# Editing a nanobody against ribosomal protein uL23

The target is bacterial large ribosomal subunit protein uL23: MSQQHELYRILRRPIVTEKSLRGTEKNNQYTFEVSVDASKQEIRAAVEKLFGVEVISVQTRNRLGKVRRLGRFEGRRSASKQAVVRLKEGQSLAILEQ

The starting nanobody, numbered sequentially along its chain: DVQLVESGGGLVQPGGSLRLSCAASGFTVRTNNIGWFRQAPGKEREFIGAIIWGLGLIFYAISEKGRFTISRDNSKNTLYLQMNSLRPEDTAVYYCAKLRDVNVQNPENVEYWGQGTLVTVSS

Here is the predicted structure of the unmutated complex.
Amino acid sequence: MSQQHELYRILRRPIVTEKSLRGTEKNNQYTFEVSVDASKQEIRAAVEKLFGVEVISVQTRNRLGKVRRLGRFEGRRSASKQAVVRLKEGQSLAILEQ
Amino acid sequence: DVQLVESGGGLVQPGGSLRLSCAASGFTVRTNNIGWFRQAPGKEREFIGAIIWGLGLIFYAISEKGRFTISRDNSKNTLYLQMNSLRPEDTAVYYCAKLRDVNVQNPENVEYWGQGTLVTVSS
Repeated sequence: MSQQHELYRILRRPIVTEKSLRGTEKNNQYTFEVSVDASKQEIRAAVEKLFGVEVISVQTRNRLGKVRRLGRFEGRRSASKQAVVRLKEGQSLAILEQ
Repeated sequence: DVQLVESGGGLVQPGGSLRLSCAASGFTVRTNNIGWFRQAPGKEREFIGAIIWGLGLIFYAISEKGRFTISRDNSKNTLYLQMNSLRPEDTAVYYCAKLRDVNVQNPENVEYWGQGTLVTVSS
């Protein structure tokens, strides 16, 4: 069974910044790096299947990759996608230290 | 053989603190999902929280997130539950569990259970 592999294909890692932490405190929102080709519905399904939670909303944002130079050519690294996922009250995520 | 052995339960007064331990063998705590459930008398097993190692997160389903804290000691292959500001309604048998990556809150998806340790919060 590869259901776990599909979930981790979509959900990559949590993103922790001052902005994301404020979203967590104010709106129970959590930010993840996700597969660039993941839809909001796939992201919702991955979170709900893994955690057994009700996802209130999913918002996504594409981030451009960094520009790189190789000699006289200039190229862009692959883009990334972030998802802001709002969970039902009473449920929370915390960063695992170490 | 996979084993999970809980310890640290006992009688504690309201407002008190208790740290539960779960010594694991047969698998490595560092690279597995592992968590805590509890079962109060006459009730179903309730998810408290778990480490989701693949995402580097701890997931808490109980709204009392400021009172309960999950941690681990990888060198001792041990999971901990720190419980503070205990109340009589926290009285339950507390279970350590090795979890799958599917609906971690559902006791039916637990791969292995510990034996449980009783916590009684009473004057």

All structures and binding outcomes here are predictions from computed models, not measurements.

## Ile51→Leu + Leu55→Gly

Relative to the starting nanobody, Ile51→Leu + Leu55→Gly is predicted to weaken the association greatly. In the binder's CDR2 loop, Ile51 rests against target Leu96, while Leu55 covers target Tyr8, Leu11 and Phe51. Glycine has no side chain to cover that hydrophobic patch, a plausible cost, but the candidate cannot be placed reliably. The start remains the working design.

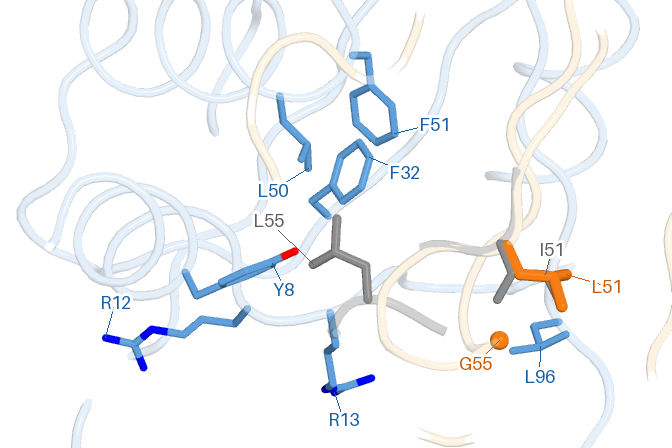
Leu55→Gly + Ile51→Leu overlaid on the earlier pose near target Tyr8, Phe51 and Leu96, with old side chains gray, new ones orange and target residues blue. Dashes in these pictures mark polar contacts in a single prediction; the text counts only contacts that most of the models share.

## Gly56→Leu + Gln105→Ile

After Gly56→Leu + Gln105→Ile, the binder is expected to gain affinity. Binder residue 56 keeps its backbone hydrogen bond to target Leu96 and now packs against it too. In CDR3, Ile105 trades glutamine's hydrogen bonds to the backbone of target Phe51 and Gly52 for packing there and a main-chain bond to Phe51. The added nonpolar contact may outweigh the lost bond between binder Asp101 and target Tyr8. Both edits carry forward.

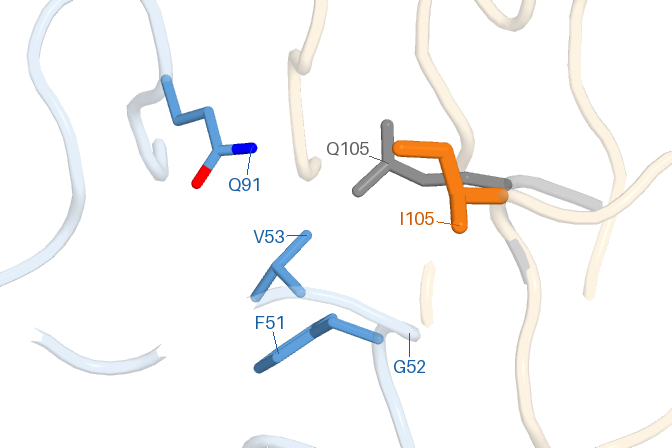
Gln105→Ile beside target Phe51 and Gly52.

## Ile58→Val + Asp101→Glu + Ile105→Gln

Ile58→Val + Asp101→Glu + Ile105→Gln is a large predicted loss for binding. Binder Val58 preserves the contacts with target Ala94 and Leu96. However, binder Glu101 lacks aspartate's hydrogen bond to target Gln4, and Gln105 stops packing against target Phe51. Either loss could matter, and the edits are dropped.

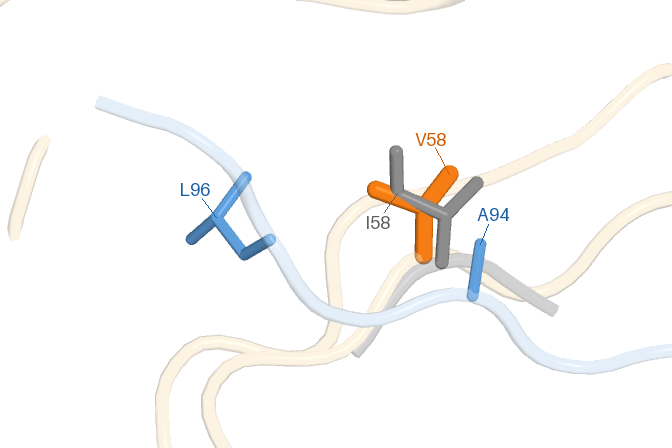
Ile58→Val beside target Ala94 and Leu96.

## Leu56→Gly + Asp101→Glu

Against the target, the Leu56→Gly + Asp101→Glu candidate is predicted to perform far worse than the working design. Binder Gly56 holds target Leu96 by its backbone alone, Glu101 touches target Gln4 without a hydrogen bond, and binder Leu57 leaves target Ile95. New contacts from binder Ile62 to target Gly90 and Gln91 apparently do not compensate.

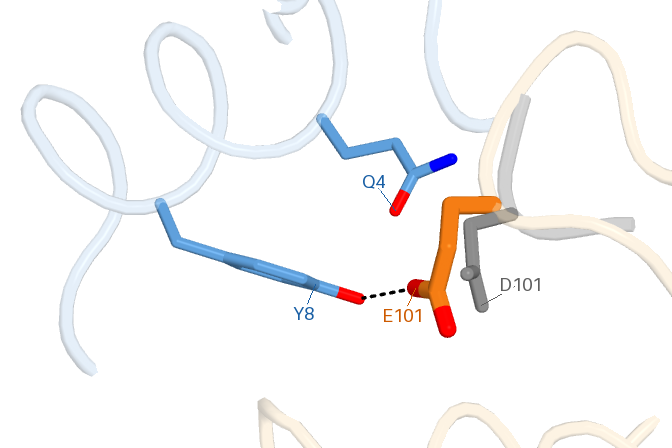
Asp101→Glu near target Gln4 and Tyr8.

## Ile58→Trp + Val102→Tyr

Compared with the working design, Ile58→Trp + Val102→Tyr sharply weakens the modeled association. Binder Ile58 pairs its backbone with target Ala94 and leans on target Leu96, whereas Val102 only grazes the target. Tryptophan may be too bulky beside that strand pairing, though there is no trustworthy pose to check.

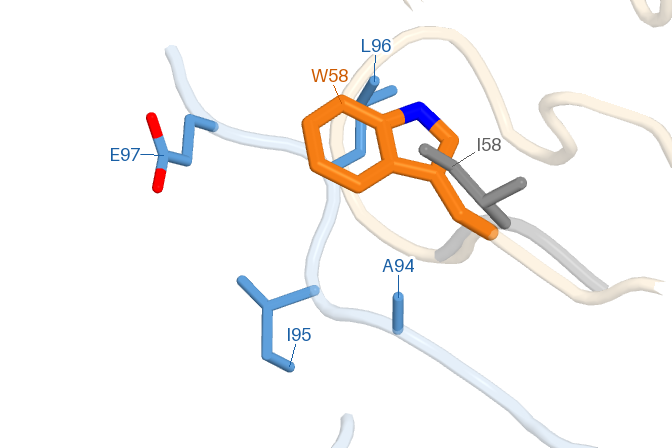
Ile58→Trp overlaid on the earlier pose, along target Ala94 to Glu97.

## Ile52→Val + Leu57→Trp

After Ile52→Val + Leu57→Trp, the binder shows a steep drop in predicted affinity. Its Ile52 sits against target Leu50 and Phe51, and its Leu57 nestles among target Pro14, Phe32, Leu93 and Ile95. Trimming one side chain and enlarging the other could spoil the fit, but the new binding geometry is uncertain.

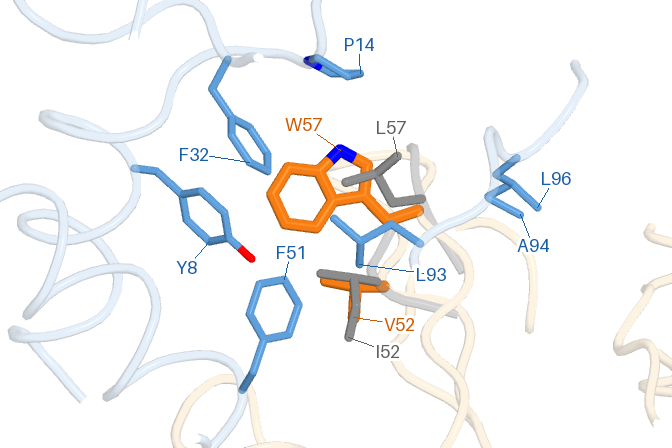
Leu57→Trp + Ile52→Val overlaid on the earlier pose near target Pro14, Phe32 and Phe51.

## Asn103→Trp + Ile105→Phe

Asn103→Trp + Ile105→Phe is a major loss for computed binding. In the working design, these CDR3 residues form backbone hydrogen bonds with target Lys49, Leu50 and Phe51, at the end of a helix. Large rings might prevent such a close approach, although the model settles on no dependable placement.

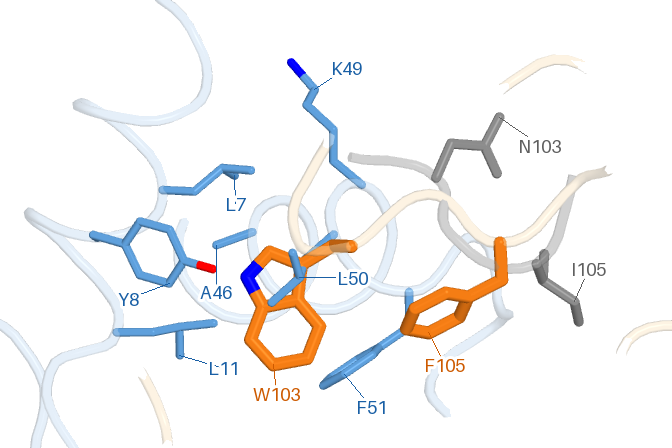
Asn103→Trp + Ile105→Phe overlaid on the earlier pose near target Lys49, Leu50 and Phe51.

## Leu57→Tyr + Phe59→Tyr

The Leu57→Tyr + Phe59→Tyr candidate is expected to bind much more poorly than the working design. Binder Leu57 occupies the hydrophobic patch around target Phe32, and Phe59 lies against target Phe51, Val53, Gln91 and Leu93. Burying hydroxyl groups on this mostly nonpolar surface could be costly, but without a reliable pose that remains a guess.

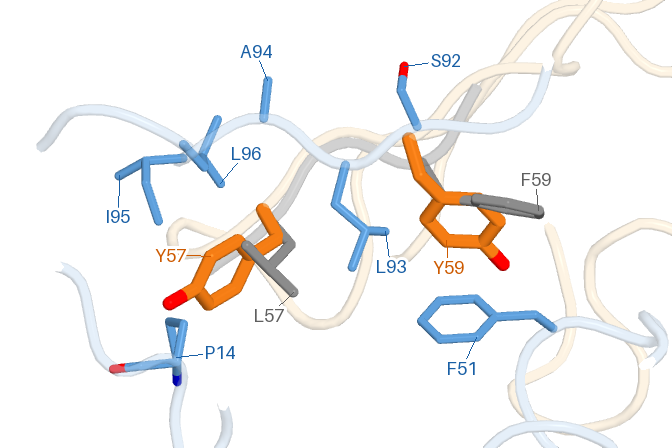
Leu57→Tyr + Phe59→Tyr overlaid on the earlier pose near target Pro14, Phe51 and Leu93.

## Gly54→Arg + Phe59→Thr

Relative to the working design, Gly54→Arg + Phe59→Thr strengthens the predicted association. Binder Arg54 lies against target Tyr8, which glycine hardly reached. Binder Thr59 gives up the ring's broad contacts, but still touches target Phe51 and hydrogen-bonds to its backbone.

The neighbors adjust as well. Binder Leu55 and Leu57 pick up target Phe51 while leaving target Leu11 and Leu93, respectively. The gain may come from this gathering around Phe51, from the Tyr8 contact, or from both. The two edits join the working design.

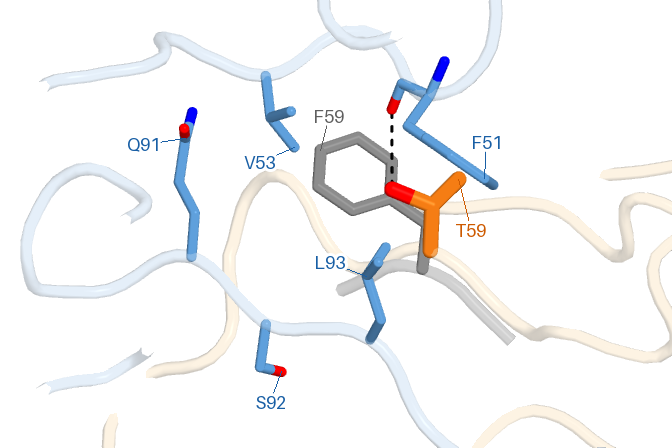
Phe59→Thr beside target Phe51, Val53 and Leu93.

## Ile52→Phe + Ile105→Leu

After Ile52→Phe + Ile105→Leu, the binder is predicted to lose a great deal of affinity. Its residue 52 still meets target Leu50 and Phe51, and its residue 105 still meets target Gly52. The contacts do not explain the drop, and neither edit is kept.

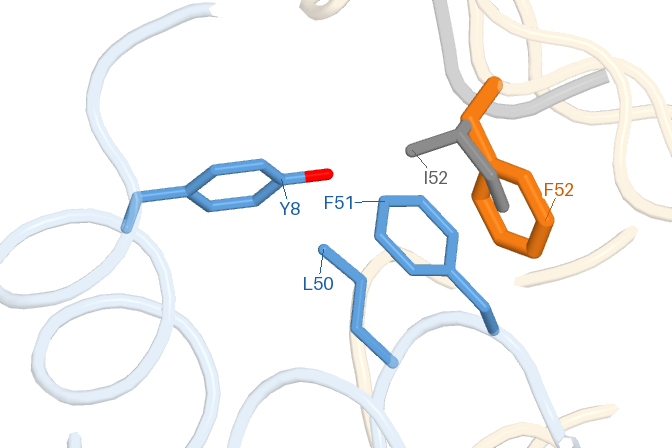
Ile52→Phe near target Tyr8, Leu50 and Phe51.

## Ile51→Tyr + Leu57→Phe + Val102→Tyr

Ile51→Tyr + Leu57→Phe + Val102→Tyr is a heavy loss for modeled binding. On the binder, Tyr51 retains target Leu96, Phe57 adds target Leu93, and Tyr102 keeps target Gln4 but loses Gln3. Elsewhere, binder Leu56 and Arg72 stop packing against target Leu96, and binder Asp101 loses its bond to target Gln4. The rings may fit only at their neighbors' expense.

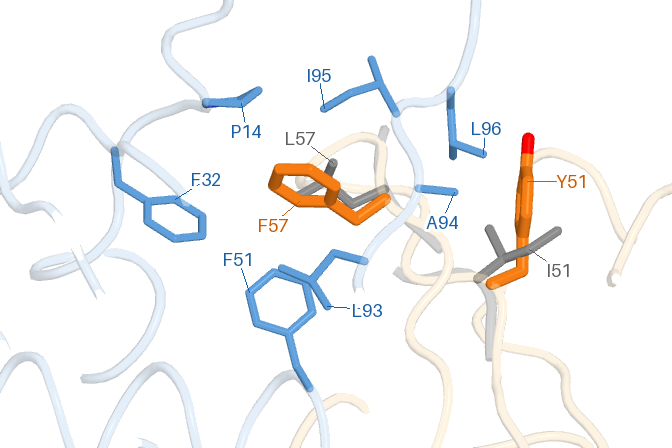
Leu57→Phe + Ile51→Tyr near target Phe32, Leu93 and Leu96.

## Ile58→Val + Asp101→Glu

Against the target, the Ile58→Val + Asp101→Glu candidate is predicted to perform on par with the working design. Binder Val58 maintains the contacts with target Ala94 and Leu96. Binder Glu101 still touches target Gln4 but forfeits the hydrogen bonds to it and to Tyr8, which suggests they are dispensable in this setting. The working design is unchanged.

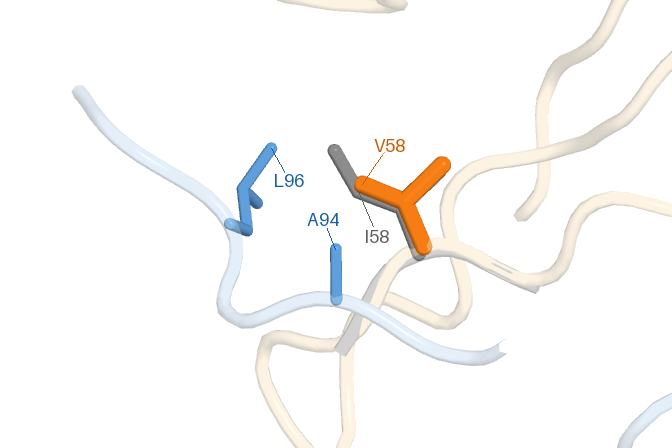
Ile58→Val next to target Ala94 and Leu96.

## Ile52→Glu + Arg54→Thr + Val104→Leu

Relative to the working design, Ile52→Glu + Arg54→Thr + Val104→Leu greatly weakens the computed association. Binder Glu52 gains a hydrogen bond to target Tyr8, but puts a charge against the target's nonpolar Leu50 and Phe51, probably a poor trade. Binder Thr54 stays on target Tyr8, while Leu104 loses valine's backbone bond to target Lys49 and its contact with Phe51.

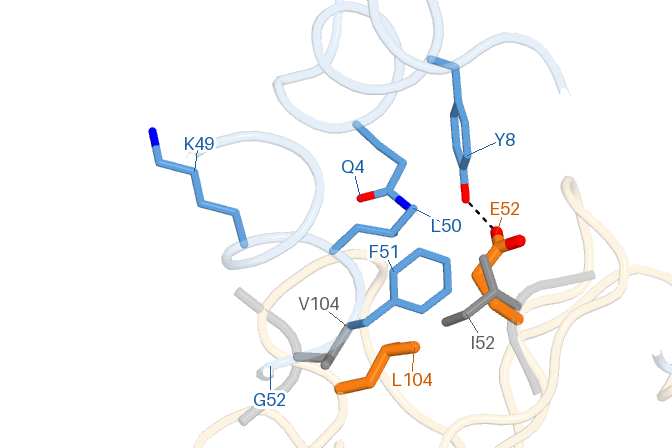
Ile52→Glu + Val104→Leu near target Tyr8, Lys49, Leu50 and Phe51.

## Leu56→Trp + Val102→His + Asn103→Tyr

After Leu56→Trp + Val102→His + Asn103→Tyr, predicted affinity is about level with the working design. Binder Trp56 keeps only the backbone bond to target Leu96, and Tyr103 loses the one to target Lys49. Binder His102 exchanges target Gln3 for His5 and Tyr8 while staying on Gln4. Gains and losses may cancel, and the edits are not adopted.

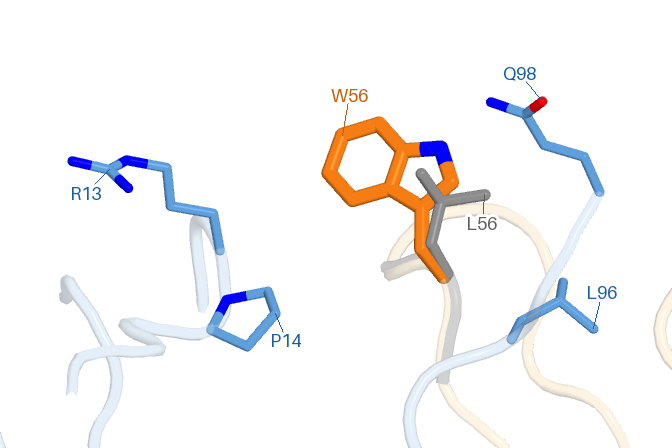
Leu56→Trp near target Arg13, Pro14, Leu96 and Gln98.

## Leu56→Gly + Thr59→Phe

Leu56→Gly + Thr59→Phe is a predicted loss for binding. Binder Gly56 sheds the packing against target Leu96 and Gln98. Binder Phe59 regains target Val53, Gln91 and Leu93, but cannot make threonine's hydrogen bond. Binder Ile52 and Leu55 also come away from target Phe51, so a looser hold there may contribute.

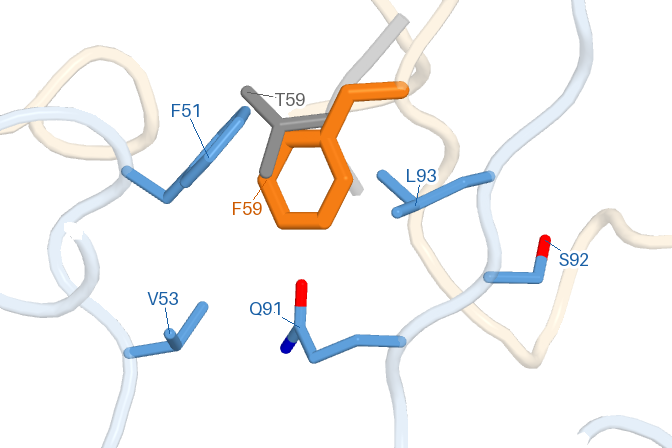
Thr59→Phe beside target Phe51, Val53, Gln91 and Leu93.

## Arg54→Ser + Leu55→Asp

The Arg54→Ser + Leu55→Asp candidate performs far worse than the working design in the binding prediction. Both original binder residues lie against target Tyr8, and Leu55 also covers target Phe51. Short polar side chains, especially charged aspartate, seem ill suited to these aromatic surfaces, though no reliable complex emerges to confirm it.

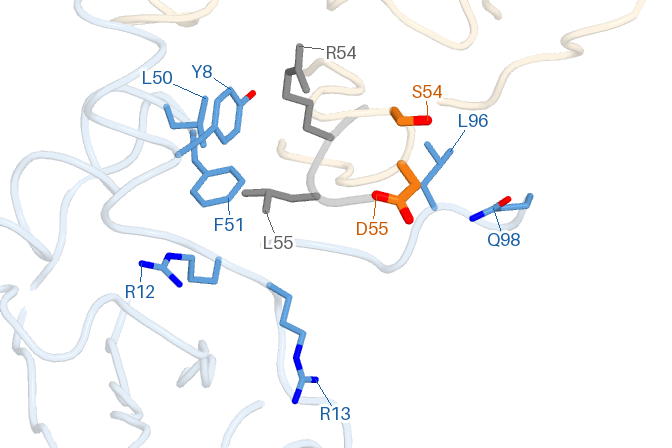
Leu55→Asp + Arg54→Ser overlaid on the earlier pose near target Tyr8 and Phe51.

## Leu56→Gly + Asp101→Glu + Ile105→Gln

Relative to the working design, Leu56→Gly + Asp101→Glu + Ile105→Gln is predicted to strengthen the association. Binder Gly56 retains just its backbone bond to target Leu96, Glu101 just its packing against target Gln4, and Gln105 stays against target Gly52. Contacts are lost rather than gained, so they do not account for the improvement.

All three edits carry forward. Each belonged to a much poorer candidate before the binder acquired Arg54 and Thr59, which suggests that their value depends on the surrounding sequence.

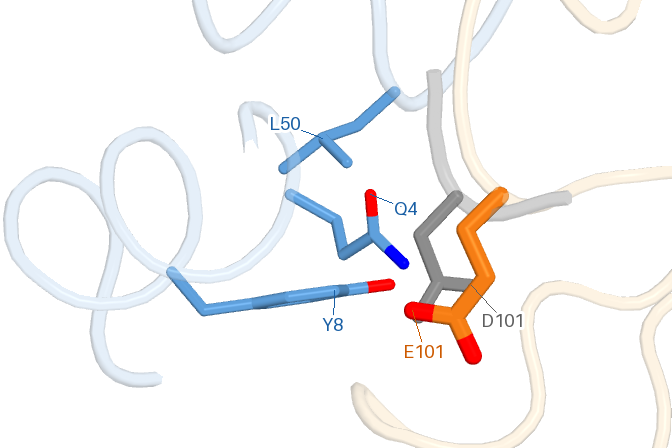
Asp101→Glu near target Gln4, Tyr8 and Leu50.

## Ile58→Val + Thr59→Phe

After Ile58→Val + Thr59→Phe, the binder shows a large fall in expected affinity. Its Val58 keeps the same partners, while Phe59 again swaps the hydrogen bond to target Phe51 for wider packing. Binder Val104 and Gln105 lose their hold on target Phe51 and Gly52. Since valine was tolerated in an earlier pair, phenylalanine is the likelier cause, though it is not tested alone. Neither edit is kept.

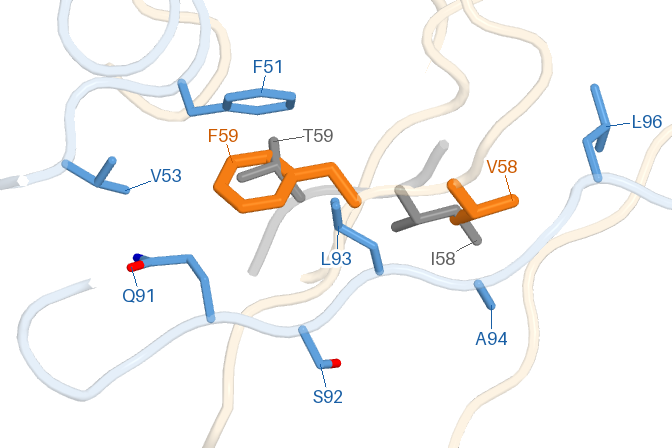
Thr59→Phe + Ile58→Val near target Phe51, Leu93, Ala94 and Leu96.

## The resulting design

The best design carries Gly54→Arg + Phe59→Thr + Asp101→Glu relative to the start. It is predicted to bind far better than the starting nanobody, and its interface is modeled with confidence.

Its sequence: DVQLVESGGGLVQPGGSLRLSCAASGFTVRTNNIGWFRQAPGKEREFIGAIIWRLGLITYAISEKGRFTISRDNSKNTLYLQMNSLRPEDTAVYYCAKLREVNVQNPENVEYWGQGTLVTVSS

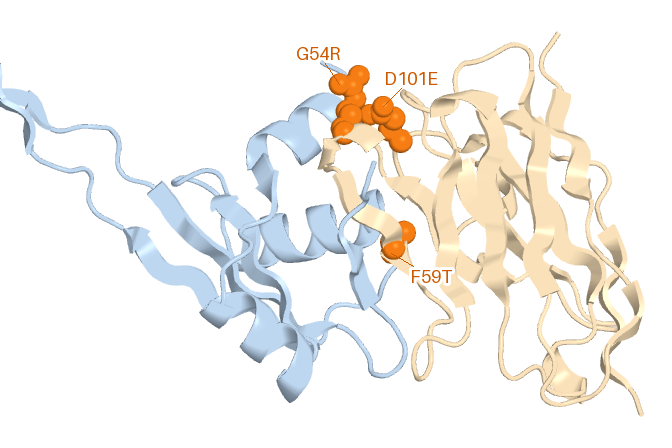
The whole complex, with the target pale blue, the binder pale orange and the side chains that differ from the start as orange spheres.

## What uL23 wants from a binder

The predictions favor a binder that pairs its backbone with the target's, through binder Gly56, Ile58 and Tyr60 against target Leu96, Ala94 and Ser92. Beside that pairing, they favor medium-sized aliphatic side chains. Binder Ile52, Leu55 and Leu57 surround target Phe51, with Leu57 also reaching target Pro14, Phe32 and Ile95, while binder Ile51 and Ile58 cover target Leu96.

The preferred combination adds a long side chain, arginine, at binder position 54 against target Tyr8, and a small hydrogen-bonding one, threonine, at 59 against the backbone of target Phe51. In CDR3, Glu101 and Val102 rest on the helix around target Gln4, and binder residues 103 to 105 follow target Lys49 to Gly52. The best choices at binder positions 56, 101 and 105 appear to depend on context.

The predictions disfavor candidates with aromatic rings at binder positions 51, 52, 57 or 58, acidic residues at 52 or 55, or glycine at 55. These edits always came with others, so they are warnings about patterns rather than verdicts on single residues. Across the interface, a snug fit around target Phe51 appears to matter more than added bulk.